The starting design was an 80-residue minibinder set against a DUF1694 domain-containing protein from Bacillaceae. None of the binders described here was made or assayed, so every structure and binding effect is a prediction.

Target sequence: MSDDKMDLYLKQGMYGPYETLPEERNFFLGTIRERVLVALTTGQVRQNSVYSIVKEKMQARKNGKLLLNGKIDYSALSKYVKLANDERIEFSIISDLDRSTKIGLVYTADYAVEEEEIYVKDDVFQRSGIIEK

Starting design: MRSEEEVREIYEEFRRFLGRVEIVDDDPENKVEFLAFAMEDFFEENLGLDVDREELRDYLRRDPPDKREVFEEFVRRRLA

Predicted complex (target, then binder):
Amino acid sequence: MSDDKMDLYLKQGMYGPYETLPEERNFFLGTIRERVLVALTTGQVRQNSVYSIVKEKMQARKNGKLLLNGKIDYSALSKYVKLANDERIEFSIISDLDRSTKIGLVYTADYAVEEEEIYVKDDVFQRSGIIEK
Amino acid sequence: MRSEEEVREIYEEFRRFLGRVEIVDDDPENKVEFLAFAMEDFFEENLGLDVDREELRDYLRRDPPDKREVFEEFVRRRLA
Repeated sequence: MSDDKMDLYLKQGMYGPYETLPEERNFFLGTIRERVLVALTTGQVRQNSVYSIVKEKMQARKNGKLLLNGKIDYSALSKYVKLANDERIEFSIISDLDRSTKIGLVYTADYAVEEEEIYVKDDVFQRSGIIEK
Repeated sequence: MRSEEEVREIYEEFRRFLGRVEIVDDDPENKVEFLAFAMEDFFEENLGLDVDREELRDYLRRDPPDKREVFEEFVRRRLA
């Protein structure tokens, strides 16, 4: 079967390698990029201070939901849980993902918002190695 | 020294807090652990109560946990 590699390659090439919604949902803690209002890396969540943009997005859009990476120690998550409670925002601790992700926190809508910029691109972000597509 | 009205308001805030919590995990023990952490944090930060996480964990292993019973055991009696 000299064409077995070609059949596998052609199937992959005809449909093309591309990110699927399941891979994107794993990366963004259950949501998809088009719904994300702001995202922080695990390193950013572990900083001592809350990133103020998270509070700003909650105040601008009260009907969102905070998604937190359950692989992070709760002591680091707790300041964002307090923020969500203070702002009366629902939150979910997400720890059933198939693969690890560099994302530690997402504030998400339940429909497409198409935010042009969702990251805080500081030195901590840069150390994560996330490549925007 | 809390009035009955104050206790009622605290219970309603506790209920609203629980309504905002979701823990997505396949392992029941992980869910109990995260919930105990979140509840301990809520009690300390919002009510000033120092609650034993191990006791919370043991109590939350009941299925389903009763919100009123949790409040009576860990909150109301400590508000006196």

The binder laid its strand alongside a target strand, with the backbones of Arg20, Glu22 and Val24 hydrogen bonding to target Phe91, Ile93 and Ser95. From its first helix, Phe17 rested on target Asn85. From its second, Phe34 and Phe37 covered target Gly70, Ile93 and Tyr74, while Glu45 formed a salt bridge with target Lys82.

## Trial 1: Phe17 to Arg

Binder Phe17, lying against target Asn85, became Arg. The predicted hold on the target was looser. The variant had no reliable pose, perhaps because a flexible, charged side chain was a poor substitute for a flat, nonpolar ring.

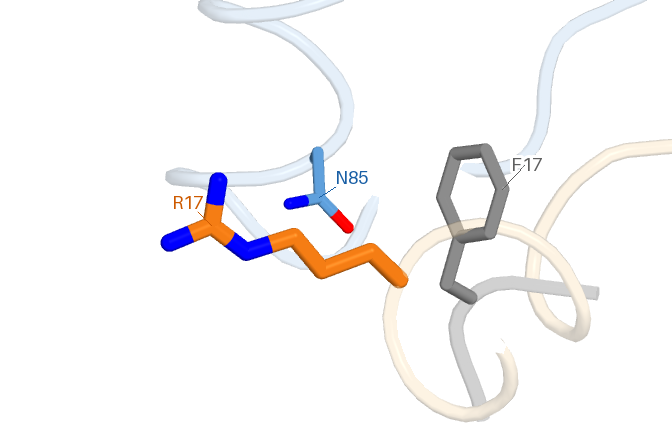
Phe17 to Arg beside target Asn85, with the old side chain gray, the new one orange and target residues blue. Each close-up shows one of several predicted models, with close polar atoms joined by dashes; the text follows the consensus of the predictions, so the two can differ.

## Trial 2: Ile23 to Leu

Ile23, on the binder's strand, only grazed target Ile93. Carrying Leu there, the binder was impaired in predicted binding and could not be placed with confidence. Ile branches at its beta carbon, which favors strands, so Leu may have weakened the strand itself.

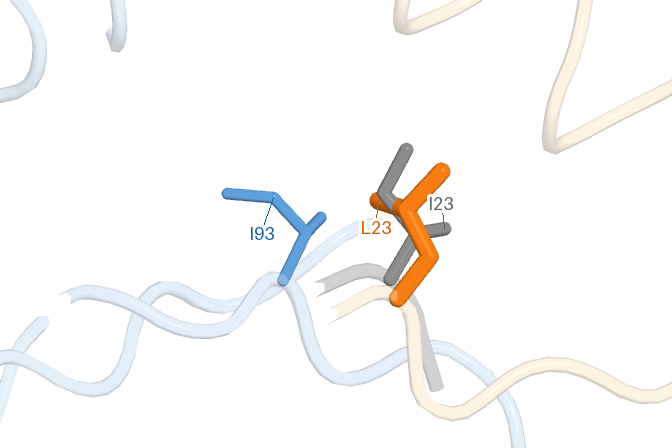
Ile23 to Leu near target Ile93.

## Trial 3: Glu22 to Gln

Binder Glu22 formed a salt bridge with target Lys65 and a hydrogen bond with target Ser92. In silico, changing it to Gln lowered affinity. No dependable pose emerged. Gln keeps the shape but drops the charge, suggesting that the salt bridge helped.

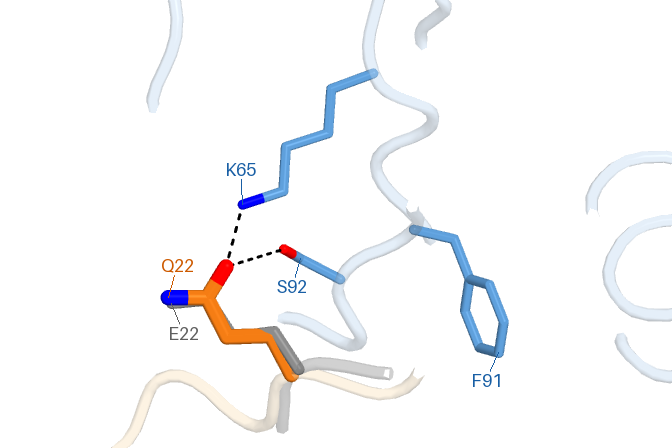
Glu22 to Gln with target Lys65, Phe91 and Ser92.

## Trial 4: Val24 to Asn

Binder Val24, which paired with the target strand and touched its Ile94 and nearby Asp96, became Asn. The modelled grip loosened, leaving the placement uncertain. Polar Asn probably suited both the strand and the nonpolar target Ile94 less well.

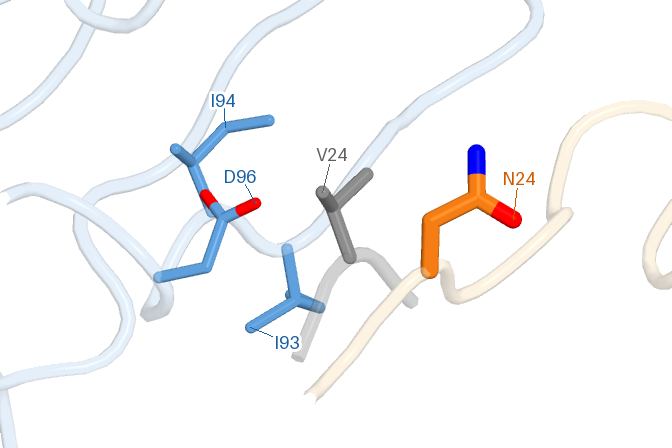
Val24 to Asn, laid onto the earlier pose, with target Ile93, Ile94 and Asp96.

## Trial 5: Glu22 to His

His replaced binder Glu22, the partner of target Lys65 and Ser92. Predicted binding was about unchanged, and the starting design remained the best design so far. In a shifted pose, His22 kept the backbone pairing and hydrogen bonded to target Glu90, while binder Lys31 and Met39 reached the target's N-terminal loop. These gains may have offset the lost salt bridge.

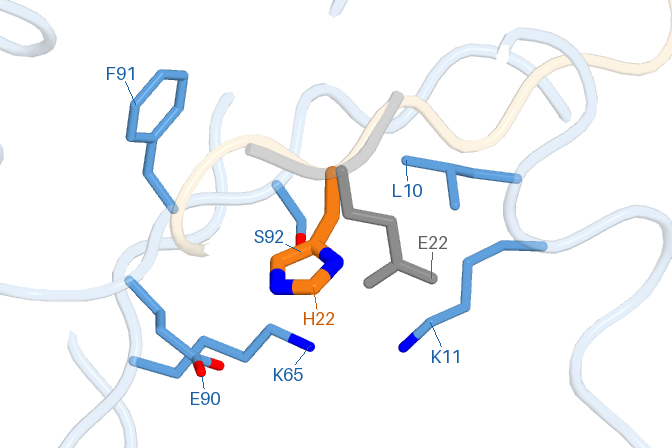
Glu22 to His, with the old binder laid onto the new pose, near target Lys65, Glu90 and Ser92.

## Trial 6: Arg20 to Lys

Binder Arg20 hydrogen bonded to target Asn85 and lay along target Arg88, Ile89 and Glu90. Mutation to Lys reduced the computed affinity, and no convincing pose was found. Positive charge alone was apparently insufficient to stand in for Arg.

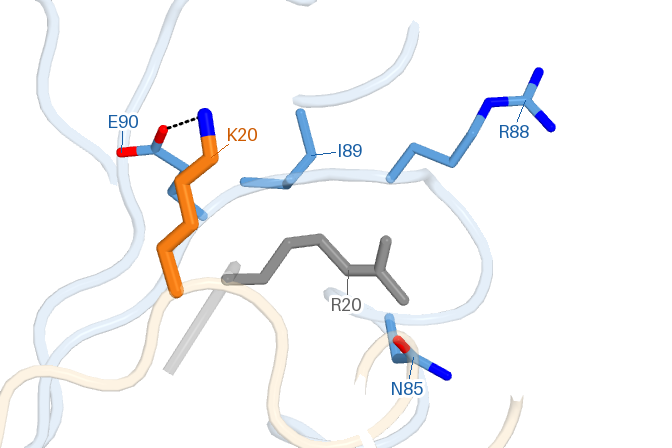
Arg20 to Lys with target Asn85, Arg88, Ile89 and Glu90.

## Trial 7: Glu22 to Leu

Binder Glu22, with its polar links to target Lys65 and Ser92, became Leu. The effect was a weaker predicted hold, with no settled pose. Leu can form neither Glu's salt bridge nor His's side-chain hydrogen bond, which may explain the loss.

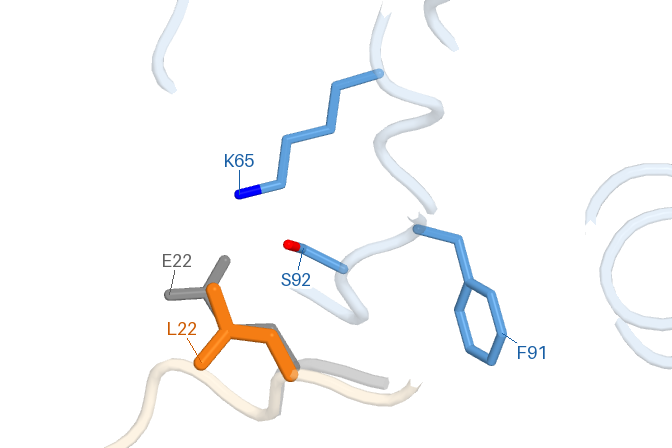
Glu22 to Leu with target Lys65, Phe91 and Ser92.

## Trial 8: Arg20 to Gln

Gln replaced binder Arg20 beside target Asn85 and the loop from Arg88 to Glu90. With this mutation, the binder was predicted to bind less well. Its position was unresolved, but shorter, polar Gln may have covered that loop poorly.

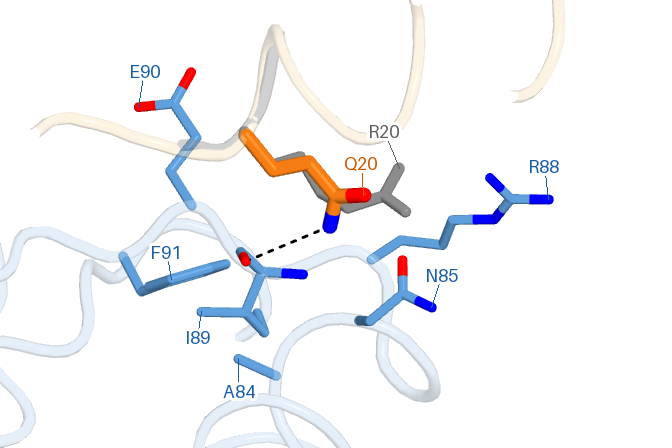
Arg20 to Gln with target Asn85 and Arg88 through Phe91.

## Trial 9: Ala38 to Val

Ala38, on the binder's second helix, scarcely reached target Tyr74. In silico, changing it to Val raised affinity by a large margin, giving a new best design so far. The pose shifted, and Val38 nestled against target Tyr74 and Phe91. Its added methyl groups likely filled space beside these aromatic rings that Ala had left empty.

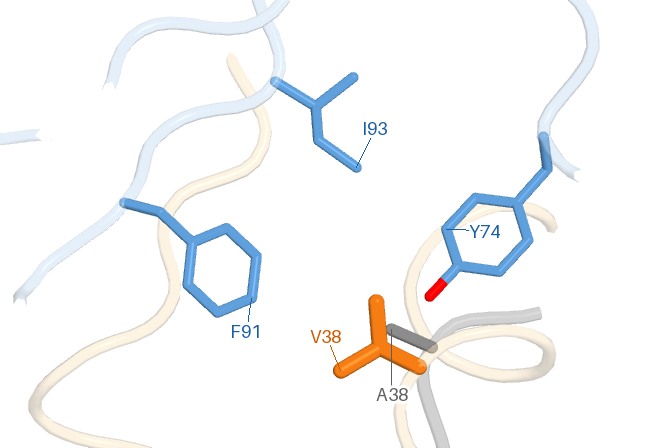
Ala38 to Val with target Tyr74, Phe91 and Ile93.

## Trial 10: Arg2 to His

With Val38 carried forward, binder Arg2, a loop residue without lasting target contact, became His. The predicted hold was neither tighter nor looser, and Arg stayed. His2 found no partner either. Target Arg88 lost both a salt bridge with binder Glu13 and a like-charge approach from binder Arg20, changes that may have cancelled.

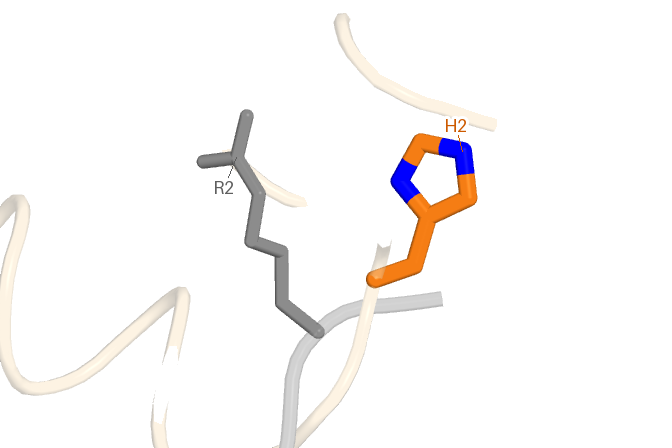
Arg2 to His, with no target residue close enough to draw.

## Trial 11: Arg20 to Leu

Binder Arg20 still lay along target Arg88, Ile89 and Glu90. Carrying Leu instead, the binder roughly matched the best design so far in modelled binding, so Arg was retained. In a shifted pose, Leu20 touched target Arg88, Glu90 and Phe91, and binder Phe17 gained target Val81 and took over Val38's contact with Phe91. Nonpolar packing and relief of charge repulsion may have compensated. Lys and Gln were tried before Val38 arrived, so they are not directly comparable.

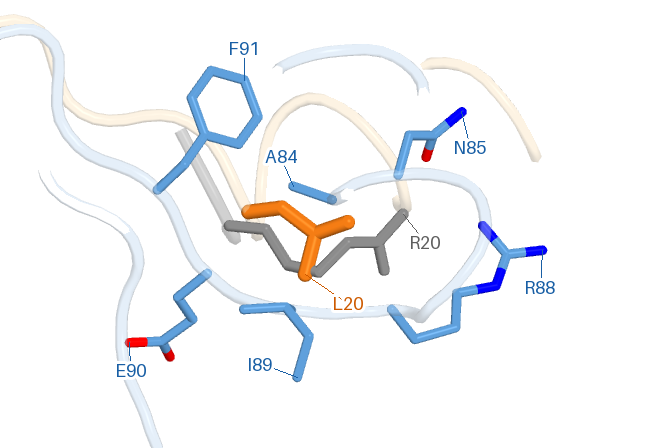
Arg20 to Leu with target Asn85 and Arg88 through Phe91.

## Trial 12: Phe42 to Tyr

Phe42, on the binder's second helix, had no consistent target contact. Mutation to Tyr raised the expected affinity and was kept alongside Val38. Tyr42 just brushed target Asn85. Its hydroxyl may suit that polar neighbor, though so light a contact does not fully explain the gain.

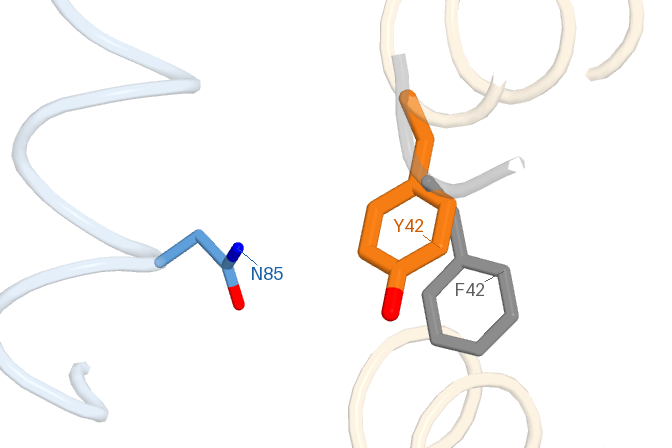
Phe42 to Tyr near target Asn85.

## Trial 13: Arg8 to Ala

Arg8, on the binder's first helix and outside the interface, became Ala. The computed hold stayed much the same, and the mutation was dropped. Ala8 also lay clear of the target, which probably explains the indifference.

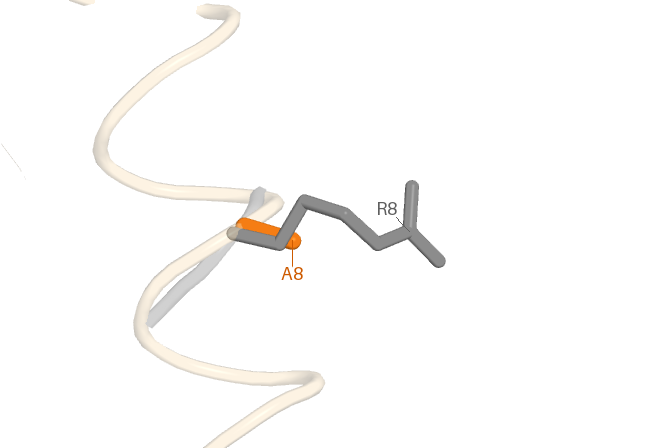
Arg8 to Ala, with no target residue in range.

## Trial 14: Asp50 to Asn

Asp50 sat in a binder loop without a steady target partner. With Asn there, predicted binding was essentially unchanged, so Asp remained. Asn50 was equally unengaged, and a contact gained between binder Arg20 and target Ile89 brought no evident benefit.

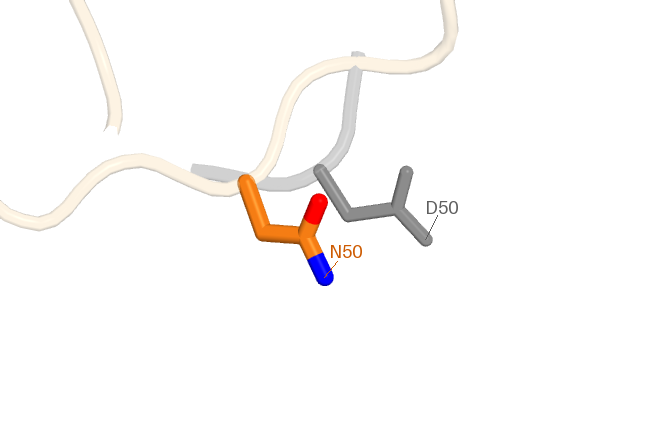
Asp50 to Asn, with no target residue nearby.

## Trial 15: Phe37 to Met

Binder Phe37 leaned on target Tyr74. In silico, replacing it with Met increased affinity, and Met37 joined Val38 and Tyr42 in the best design so far. It kept the Tyr74 contact as the pose shifted and binder Arg20 met target Ile89. Flexible Met may have fitted around the ring more easily than rigid Phe.

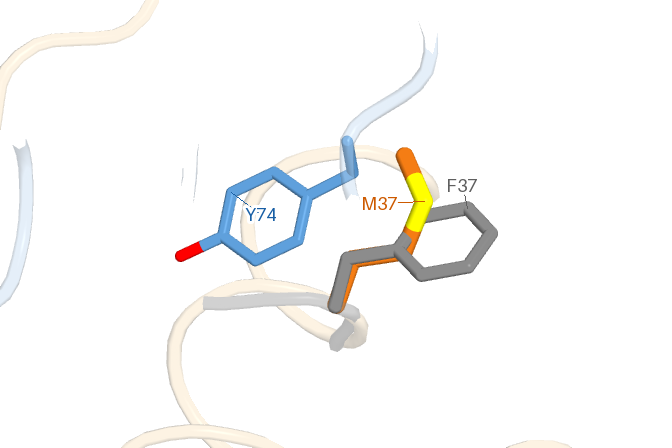
Phe37 to Met beside target Tyr74, with the old binder laid onto the new pose.

## Trial 16: Phe34 to Thr

Binder Phe34, spanning target Gly70, Ile93 and Ser95, became Thr. The modelled hold hardly changed, and Phe stayed. Thr34 touched only Ile93, and binder Phe17, Ile23 and Val24 gave up contacts. New ones, from binder Val24 to target Asp96 and binder Asn46 to target Asn85, may have balanced the losses.

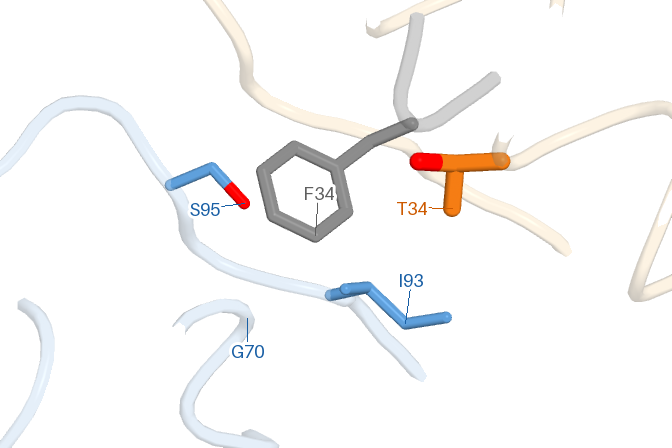
Phe34 to Thr with target Gly70, Ile93 and Ser95.

## Trial 17: Glu6 to Asp

Glu6, on the binder's first helix, made no sustained target contact. Carrying Asp, the binder was predicted to bind about as well, and the mutation was not kept. Asp6 preserved the charge and stayed off the interface. Elsewhere, binder Asp66 and Arg68 met target Asp4 while binder Phe17 left target Val81, apparently an even trade.

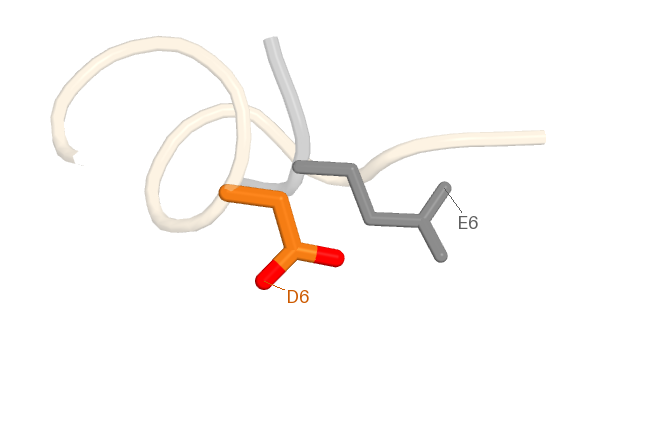
Glu6 to Asp, with no target residue close by.

## Trial 18: Lys31 to Trp

Lys31, on the binder's second helix, hydrogen bonded to the backbone of target Leu8. Changing it to Trp lowered the computed affinity. Trp31 rested on Leu8 without that bond, while binder Phe17 lost target Val81 and Phe91, and binder Asp41 lost target Tyr74. The bulky ring may have disturbed packing across the interface.

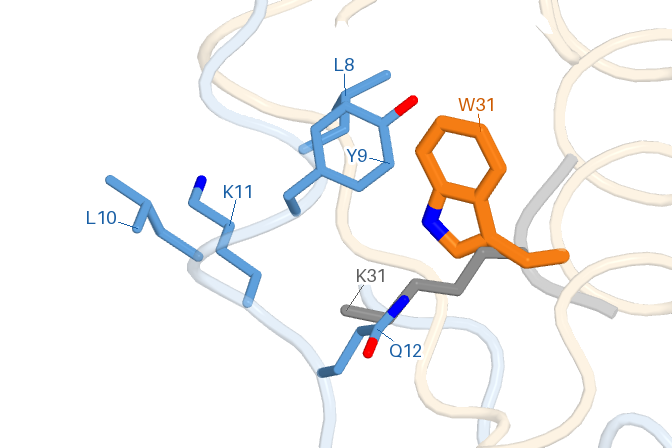
Lys31 to Trp beside target Leu8 through Gln12.

## Trial 19: Glu54 to Asp

Glu54, on the binder's third helix with no stable target contact, became Asp. The predicted grip was no firmer or weaker, and Glu was retained. Asp54 likewise stayed away from the target, and losing the contact between binder Phe17 and target Val81 seemed to cost little.

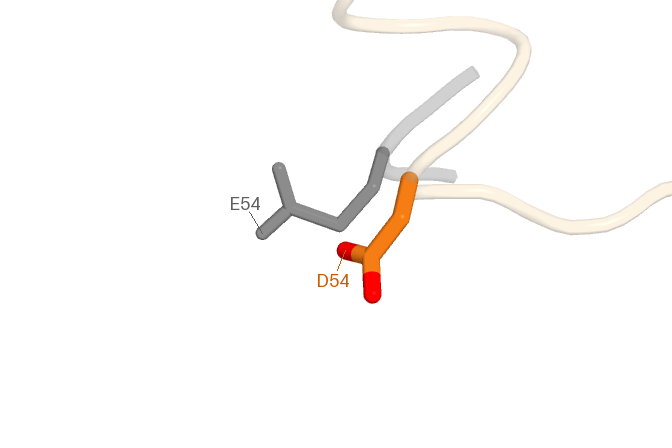
Glu54 to Asp, with no target residue near enough to show.

## What the target wants

The overall best design carried Ala38 to Val, Phe42 to Tyr and Phe37 to Met. It was predicted to bind far better than the start, with a confidently modelled interface.

Final design: MRSEEEVREIYEEFRRFLGRVEIVDDDPENKVEFLAMVMEDYFEENLGLDVDREELRDYLRRDPPDKREVFEEFVRRRLA

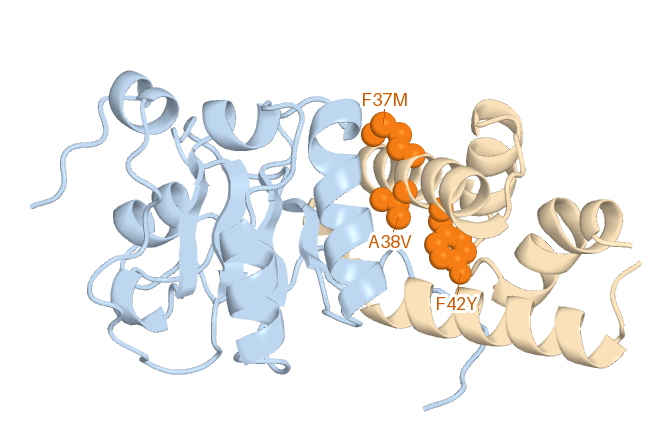
The final complex, with the target pale blue, the binder pale orange and the mutated Met37, Val38 and Tyr42 side chains as orange spheres.

The predictions favor a binder whose backbone pairs with the target from Phe91 to Asp96, with beta-branched, nonpolar Ile23 and Val24 on its strand. Binder position 22 did best with a side chain that found a polar partner, Glu with target Lys65 or His with target Glu90. At binder position 20, Arg served, as did Leu once Val38 was present.

Beside the strand, they favor close nonpolar packing: binder Phe17 against target Val81, Asn85 and Phe91, and binder Met37 and especially Val38 against target Tyr74. Tyr was preferred at binder position 42, whereas position 34 did not need a ring. The target's N-terminal loop was held by binder Lys31 and by binder Tyr11, Pro28 and Pro64 through Lys67, of which only Lys31 was varied.

The predictions argue against Arg at binder position 17, Lys or Gln at 20, Gln or Leu at 22, Leu at 23, Asn at 24 and bulky Trp at 31. Mutations that stayed clear of the target made little predicted difference.